Interviewer: One glutamate on the target, a DUF2283 domain-containing protein, pairs with two positive side chains of the starting nanobody at once.

The target sequence is: MKMFYDPEVDALTIILVEDKAEESEEVLPNVIFDYSKDGKVISIEILKAKKTLEALENLNKLLEAVGRP

The starting nanobody is: QVQLVESGGGLVQAGDSLRVSCAGSGFTFSGYAMGWFRQAPGKEREFVASIKRTVITYYADSVRGRFTISRDNAESMMYLQMNSLKPEDTAVYYCAAASPRAGIKLNEDSVDYWGQGTQVTVSS

Folding the sequences together gives this model.
Amino acid sequence: MKMFYDPEVDALTIILVEDKAEESEEVLPNVIFDYSKDGKVISIEILKAKKTLEALENLNKLLEAVGRP
Amino acid sequence: QVQLVESGGGLVQAGDSLRVSCAGSGFTFSGYAMGWFRQAPGKEREFVASIKRTVITYYADSVRGRFTISRDNAESMMYLQMNSLKPEDTAVYYCAAASPRAGIKLNEDSVDYWGQGTQVTVSS
């Protein structure tokens, strides 16, 4: 897994697998998946990365709160 | 003002290599997906290759294995290395910039900015 952050545009790129990309889709606001021919996610691009990651962290905190024993 | 300026076109013979370049200015180059399109006389403009903000690339089937797209964000440059050129590659080659949201295979509707084009002619 390789990660590239560009602070000039606040964008994060995550390469999960080195393979050929065949399709891309913005699966959540500011979160873009790149798919291989067989449909596996090979890379992720996160736009407005600081705000987007903060939103995902808050969602995780919500999941932990509702899952408390 | 946004500008995309292509260079490096010319006349070559079949089997030759040629490298065309695109210089970007007036926008944050590293924030855009980039691509090459081409238009032969009497034909519609067609997609050639694209490159996301970093390393992810995609090629039309007609050029896959022969052409290589690359970019240098520090210099605001994009390149197309064209190897094993064929007469059917003869066209005006256009630089294109698009939103990173525009998927990996660009279409004309997703392109925000176009260059003026550079002529590549491949003689038999």
């Amino acid at each position: 897994m390789k990660m590239f952050y560009d602070p000039e545009v606040d964008a994060l790129t995550i390469i999960l697998v080195e393979d050929k990309a065949e399709e891309s889709e913005e699966v959540l606001p500011n979160v873009i998946f790149d798919y291989s021919k067989d449909g596996k996610v090979i890379s992720i691009e996160i736009l407005k990365a600081k705000k987007t990651l903060e939103a995902l962290e808050n969602l995780n905190k919500l999941l932990e709160a509702v899952g408390r024993p | 003002q946004v500008q995309l300026v292509e260079s490096g076109g010319g006349l070559v013979q079949a089997g030759d290599s040629l490298r065309v370049s695109c210089a970007g200015s007036g926008f944050t180059f590293s924030g855009y997906a980039m691509g090459w399109f081409r238009q032969a006389p009497g034909k519609e403009r067609e997609f050639v290759a694209s490159i996301k903000r970093t390393v992810i690339t995609y090629y039309a089937d007609s050029v896959r294995g022969r052409f290589t797209i690359s970019r240098d964000n520090a210099e605001s440059m994009m390149y197309l290395q064209m190897n094993s050129l064929k007469p059917e590659d003869t066209a005006v080659y256009y630089c294109a910039a698009a939103s990173p949201r525009a998927g990996i295979k660009l279409n004309e509707d997703s392109v925000d900015y176009w260059g003026q084009g550079t002529q590549v002619t491949v003689s038999s």

Where does that glutamate sit?

Designer: It is Glu45, on a strand in an acidic patch, and it meets the binder's Lys52 and Arg53. Numbering is sequential along each chain, with no antibody scheme. Every structure and change in binding here is computed, not measured.

Interviewer: The first trial is Ser30Asn/Val55Gly/Arg101Lys/Lys105Arg. In CDR1, Ser30 hydrogen-bonds to target Asp6, and in CDR2, Val55 grazes target Ile15. In CDR3, Arg101 contacts the target's Glu26, Asn30 and Leu47, while Lys105 has no steady partner. What happens to binding?

Designer: Predicted binding improves, so this becomes the reference, our best design so far. Binder Asn30 bonds to target Asp6 and Glu8, and Gly55 makes no lasting contact. Lys101 keeps arginine's partners, including the Glu26 salt bridge. Arg105 bridges to target Glu22 and Glu23, and Arg53 gains target Asp6. Closer pairing with the acids may help, but no single mutation can take the credit.

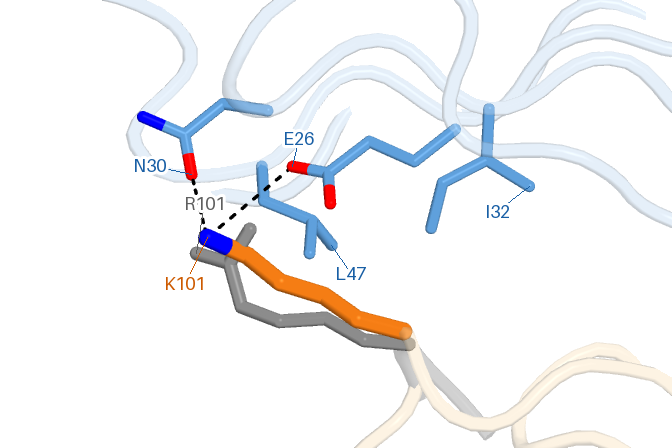
Arg101Lys beside target Glu26, Asn30 and Leu47, with the old side chain gray, the new one orange and target residues blue. Each close-up shows one of several predicted models, with close polar atoms joined by dashes; some don't hold up in repeat predictions, and the text doesn't count them.

Interviewer: Ile104 in CDR3 rests against target Glu23. How does Ile104Thr compare with the reference?

Designer: It is predicted to bind more weakly. Threonine keeps that contact and bonds to the backbone of target Glu22, but three CDR2 contacts disappear, including Arg53's bridge to target Asp6. The larger, nonpolar isoleucine may seat the binder better.

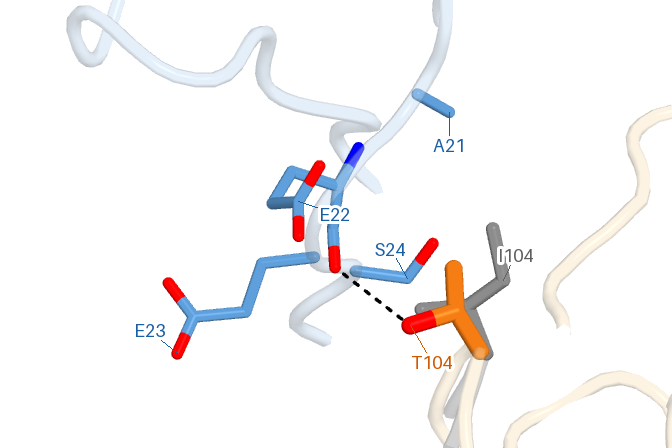
Ile104Thr near target Glu22, Glu23 and Ser24.

Interviewer: Gly31 in CDR1 just brushes target Val9. How do you rate Gly31Ser?

Designer: Harmful, by the prediction. Serine packs against Val9, but binder Thr28 loses target Glu8. Even a small side chain may nudge CDR1 out of place.

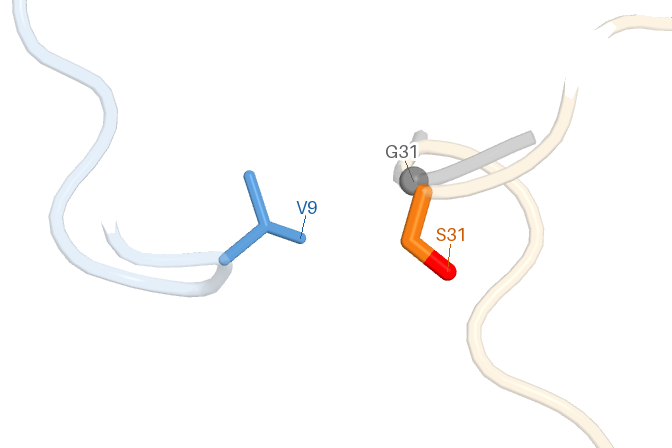
Gly31Ser beside target Val9.

Interviewer: Arg105 has those two salt bridges and a hydrogen bond to target Glu22's backbone. Is Arg105Lys a better binder?

Designer: No, the two are predicted to be on par, and arginine stays. Lysine holds none of those contacts steadily, so they probably explain little of the first trial's gain. A positive charge nearby may be enough.

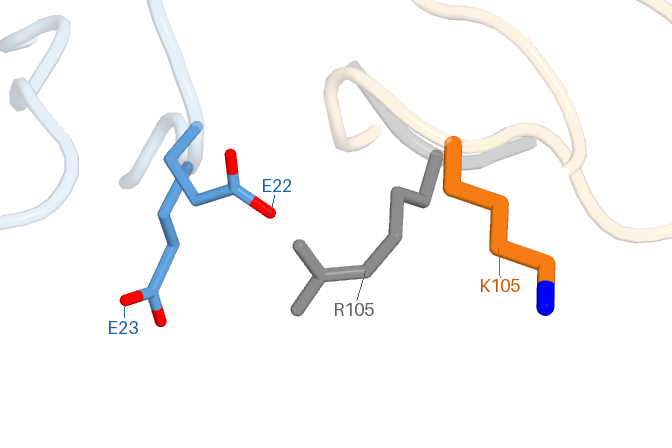
Arg105Lys beside target Glu22 and Glu23.

Interviewer: Lys52 in CDR2 bridges to target Asp34 and Glu45 and hydrogen-bonds to target Ser24. What does Lys52Leu do?

Designer: Modelled binding deteriorates. Leucine only skims all three, and Arg53 loses target Asp6. Ile104 gains a backbone bond to target Ser24, but that seems poor compensation for removing a positive charge from between two acids.

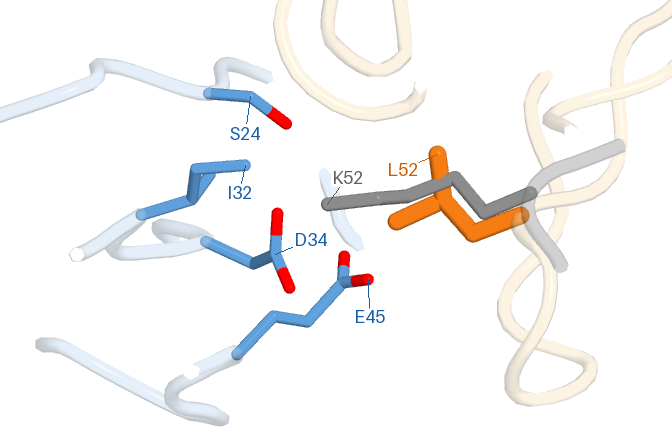
Lys52Leu among target Ser24, Asp34 and Glu45.

Interviewer: Tyr58, also in CDR2, lies against target Glu22. Describe how Tyr58Glu binds.

Designer: More weakly than the reference, the model says. Glutamate finds no stable partner, and neighbouring CDR2 contacts rearrange. Losing the ring's flat surface and placing an acid near another acid could both contribute.

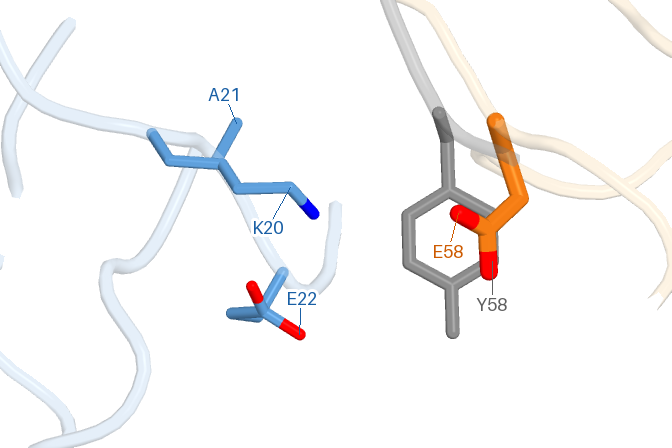
Tyr58Glu near target Lys20, Ala21 and Glu22.

Interviewer: Thr54 in CDR2 packs against target Thr13 and Glu45. What is your rating for Thr54Val?

Designer: Most likely beneficial, as computed, and it is carried forward. Valine touches only Thr13, while Ile104 gains a backbone bond to target Ser24 and Arg105 packs against target Glu23. Valine has threonine's shape with a methyl replacing the hydroxyl, which may suit a partly buried spot.

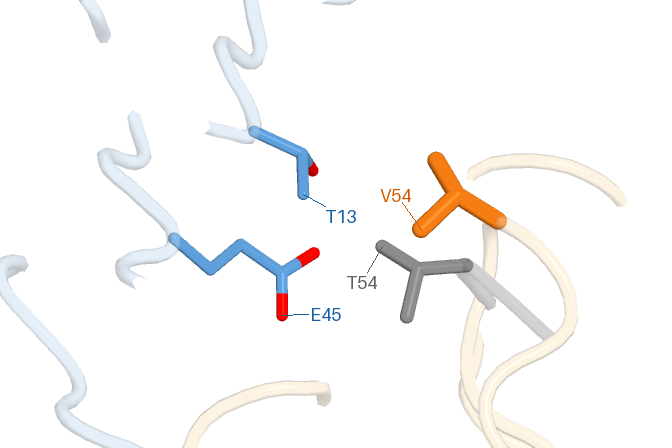
Thr54Val beside target Thr13 and Glu45.

Interviewer: Ser99 in CDR3 has no regular contact with the target. Does Ser99Asp make a better binder?

Designer: No, a poorer one is predicted. Aspartate has no partner either, so contacts do not explain it. Repulsion from the acidic surface or a change in loop shape is possible.

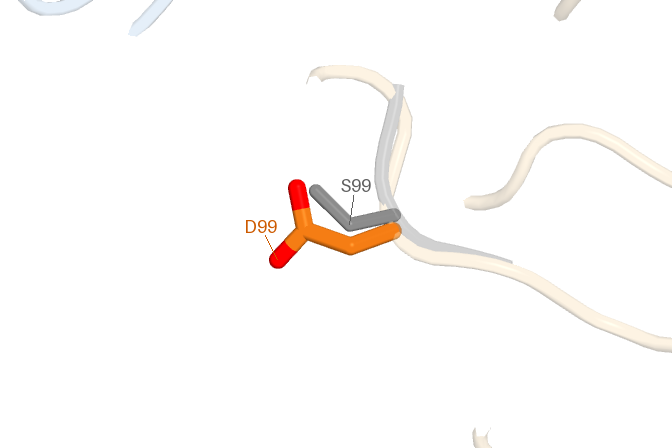
Ser99Asp, with no target residue close enough to draw.

Interviewer: Back to Gly31, at the edge of target Val9. What happens with Gly31Lys?

Designer: Predicted binding drops sharply. Lysine hardly reaches Val9, Thr28 loses target Glu8, and Lys52 loses its packing against target Asp34. Together with the serine result, this suggests the position needs glycine's small size or backbone freedom, even facing an acidic target.

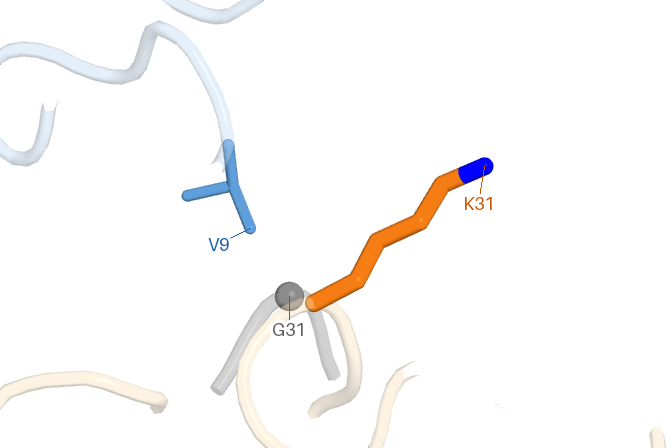
Gly31Lys beside target Val9.

Interviewer: Now take Thr28Ser/Gly31Lys/Arg53Ser/Ile104Glu. In that order, the old residues meet the target at Glu8, Val9, Glu45, and Glu23 with Ser24. How does this variant compare?

Designer: It is expected to bind far more weakly, and the model cannot place it reliably, so new contacts are unknown. Gly31Lys alone is already costly. Removing a salt bridge and adding an acid near target Glu23 may compound that.

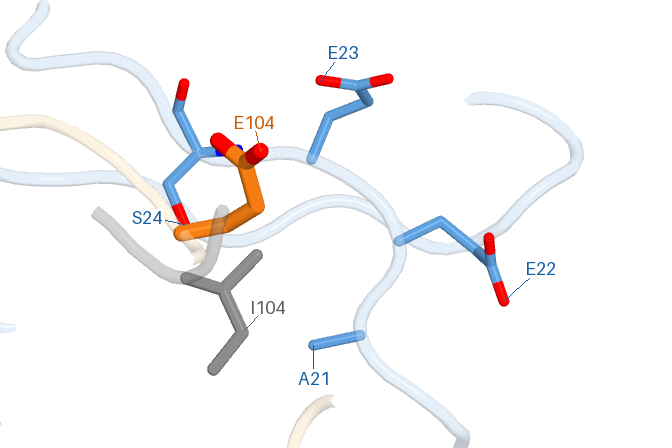
Ile104Glu near target Glu22, Glu23 and Ser24, with the variant laid onto the earlier design's pose.

Interviewer: Asp109 in CDR3 has no steady hold on the target. Rate Asp109Gly.

Designer: Neutral, in the prediction, so aspartate stays. Glycine also lacks a partner. Removing an acid this far from the target apparently matters little.

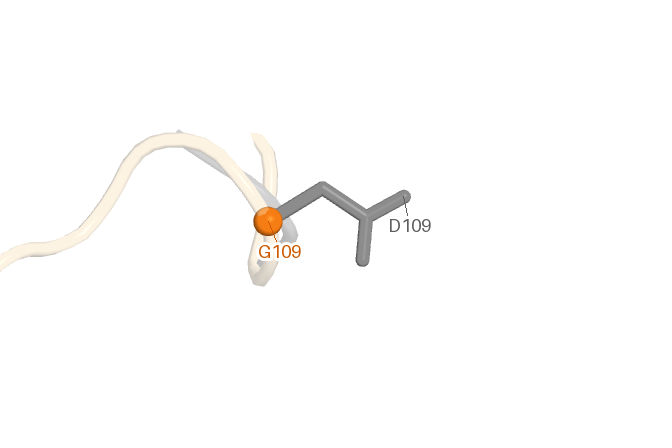
Asp109Gly, with no target residue near enough to show.

Interviewer: Consider Gly31His/Arg53Asp/Ile104Arg/Arg105Phe. Gly31 is by target Val9, Arg53 pairs with target Glu45, and the CDR3 pair covers target Glu22 through Ser24. Is this a better binder?

Designer: No, it is predicted to be much poorer, with no trustworthy binding arrangement. Aspartate facing Glu45 and a bulky ring at binder position 31 are plausible causes, but the four effects cannot be separated.

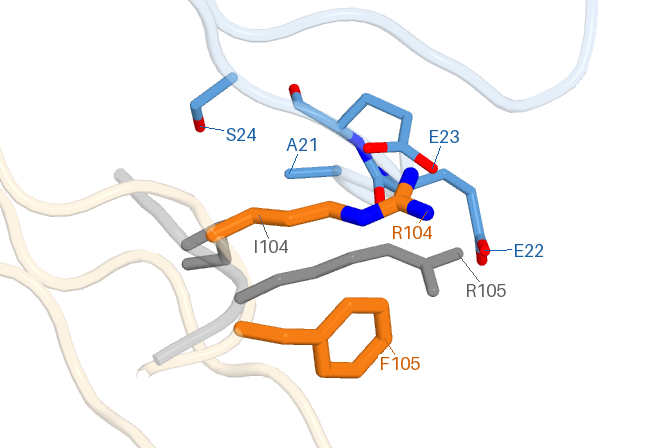
Ile104Arg/Arg105Phe near target Glu22, Glu23 and Ser24, with the variant superimposed on the earlier design's pose.

Interviewer: What happens with Val54Phe/Lys101Leu/Arg105Lys/Val111Ile? Val54 touches target Thr13, Lys101 bridges to target Glu26, Arg105 holds target Glu22 and Glu23, and Val111 in CDR3 has no steady partner.

Designer: Computed binding deteriorates greatly, and the placement is too uncertain to read contacts. Arg105Lys alone is neutral earlier, so suspicion falls more on crowding by phenylalanine or on leucine's inability to pair with Glu26. Neither is tested alone.

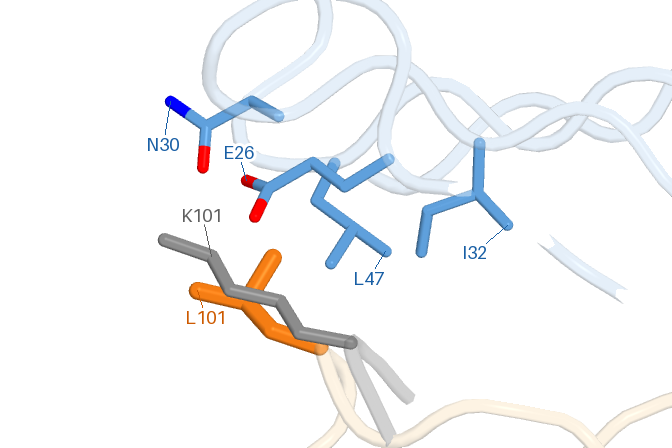
Lys101Leu beside target Glu26, Asn30, Ile32 and Leu47.

Interviewer: Ile56 in CDR2 lightly touches target Ala21, Asp34 and Ser43. Describe the Ile56Asn variant.

Designer: It is predicted to bind about as well as the reference, which keeps isoleucine. Asparagine packs against Ala21 and hydrogen-bonds to Asp34 and Ser43. Those bonds may only repay the cost of stripping water from the polar groups.

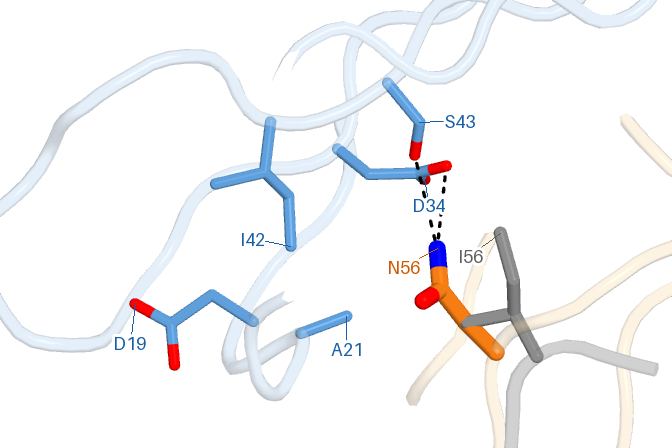
Ile56Asn among target Ala21, Asp34 and Ser43.

Interviewer: How would you rate Arg53Asn/Tyr58Phe/Pro100Ala/Arg105His? Arg53 pairs with target Glu45, Tyr58 leans on target Glu22, Pro100 in CDR3 packs against target Leu47, and Arg105 bridges to target Glu22 and Glu23.

Designer: Very harmful, the prediction says, with no dependable fit to the target. Losing two positive charges against an acidic surface is a plausible reason. Every variant replacing Arg53 fares very badly, though each carries other mutations too.

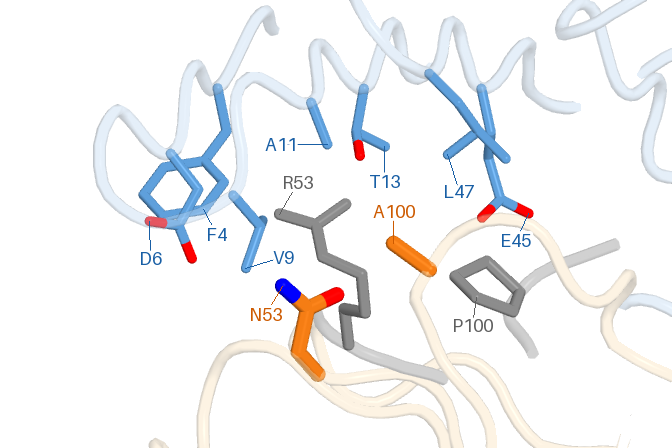
Arg53Asn/Pro100Ala near target Asp6, Thr13, Glu45 and Leu47.

Interviewer: Asn107 in CDR3 makes no lasting target contact. Is Asn107Pro a better binder?

Designer: Yes, it is predicted to be better, and it is kept. Proline has no steady partner either, so contacts give no explanation. Its ring restricts the backbone and might hold CDR3 in a shape suited to binding.

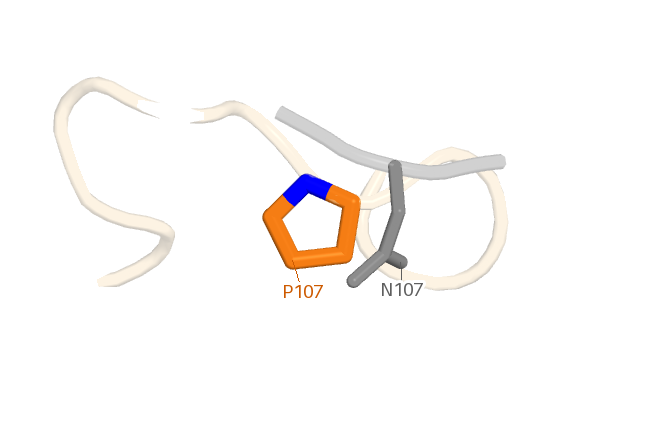
Asn107Pro, with no target residue within drawing range.

Interviewer: Which design comes out best overall?

Designer: The one carrying Ser30Asn/Thr54Val/Val55Gly/Arg101Lys/Lys105Arg/Asn107Pro. It is predicted to bind far better than the start, and its interface is modelled with confidence.

Its sequence is: QVQLVESGGGLVQAGDSLRVSCAGSGFTFNGYAMGWFRQAPGKEREFVASIKRVGITYYADSVRGRFTISRDNAESMMYLQMNSLKPEDTAVYYCAAASPKAGIRLPEDSVDYWGQGTQVTVSS

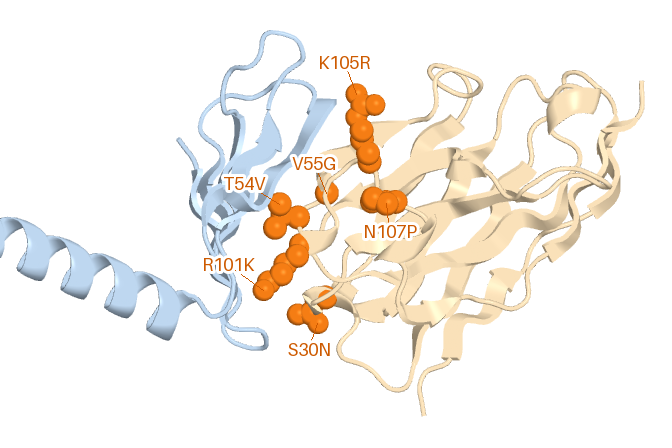
The whole final complex, with the target pale blue, the binder pale orange and side chains that differ from the start as orange spheres.

Interviewer: What does this target want from a binder?

Designer: The predictions favor positive side chains that reach its acids: Lys52 for target Asp34 and Glu45, Arg53 for target Asp6 and Glu45, and Lys101 for target Glu26. Of these, only Lys52 is tested alone. Binder position 105 takes arginine or lysine.

Around those charges, they favor compact, nonpolar Val54 on target Thr13, aromatic Tyr58 on target Glu22, and Ile104 on target Glu23 and Ser24. Pro100 covers target Leu47, and Thr28 and the binder's Asn30 hold the target loop around Glu8, though their separate worth is unknown. Glycine is preferred at binder position 31 and proline at 107.

They weigh against a side chain at 31, acids at 58 or 99, and removing the positive charges that face the site. Extra hydrogen bonds alone, as with Thr104 or Asn56, bring no predicted gain.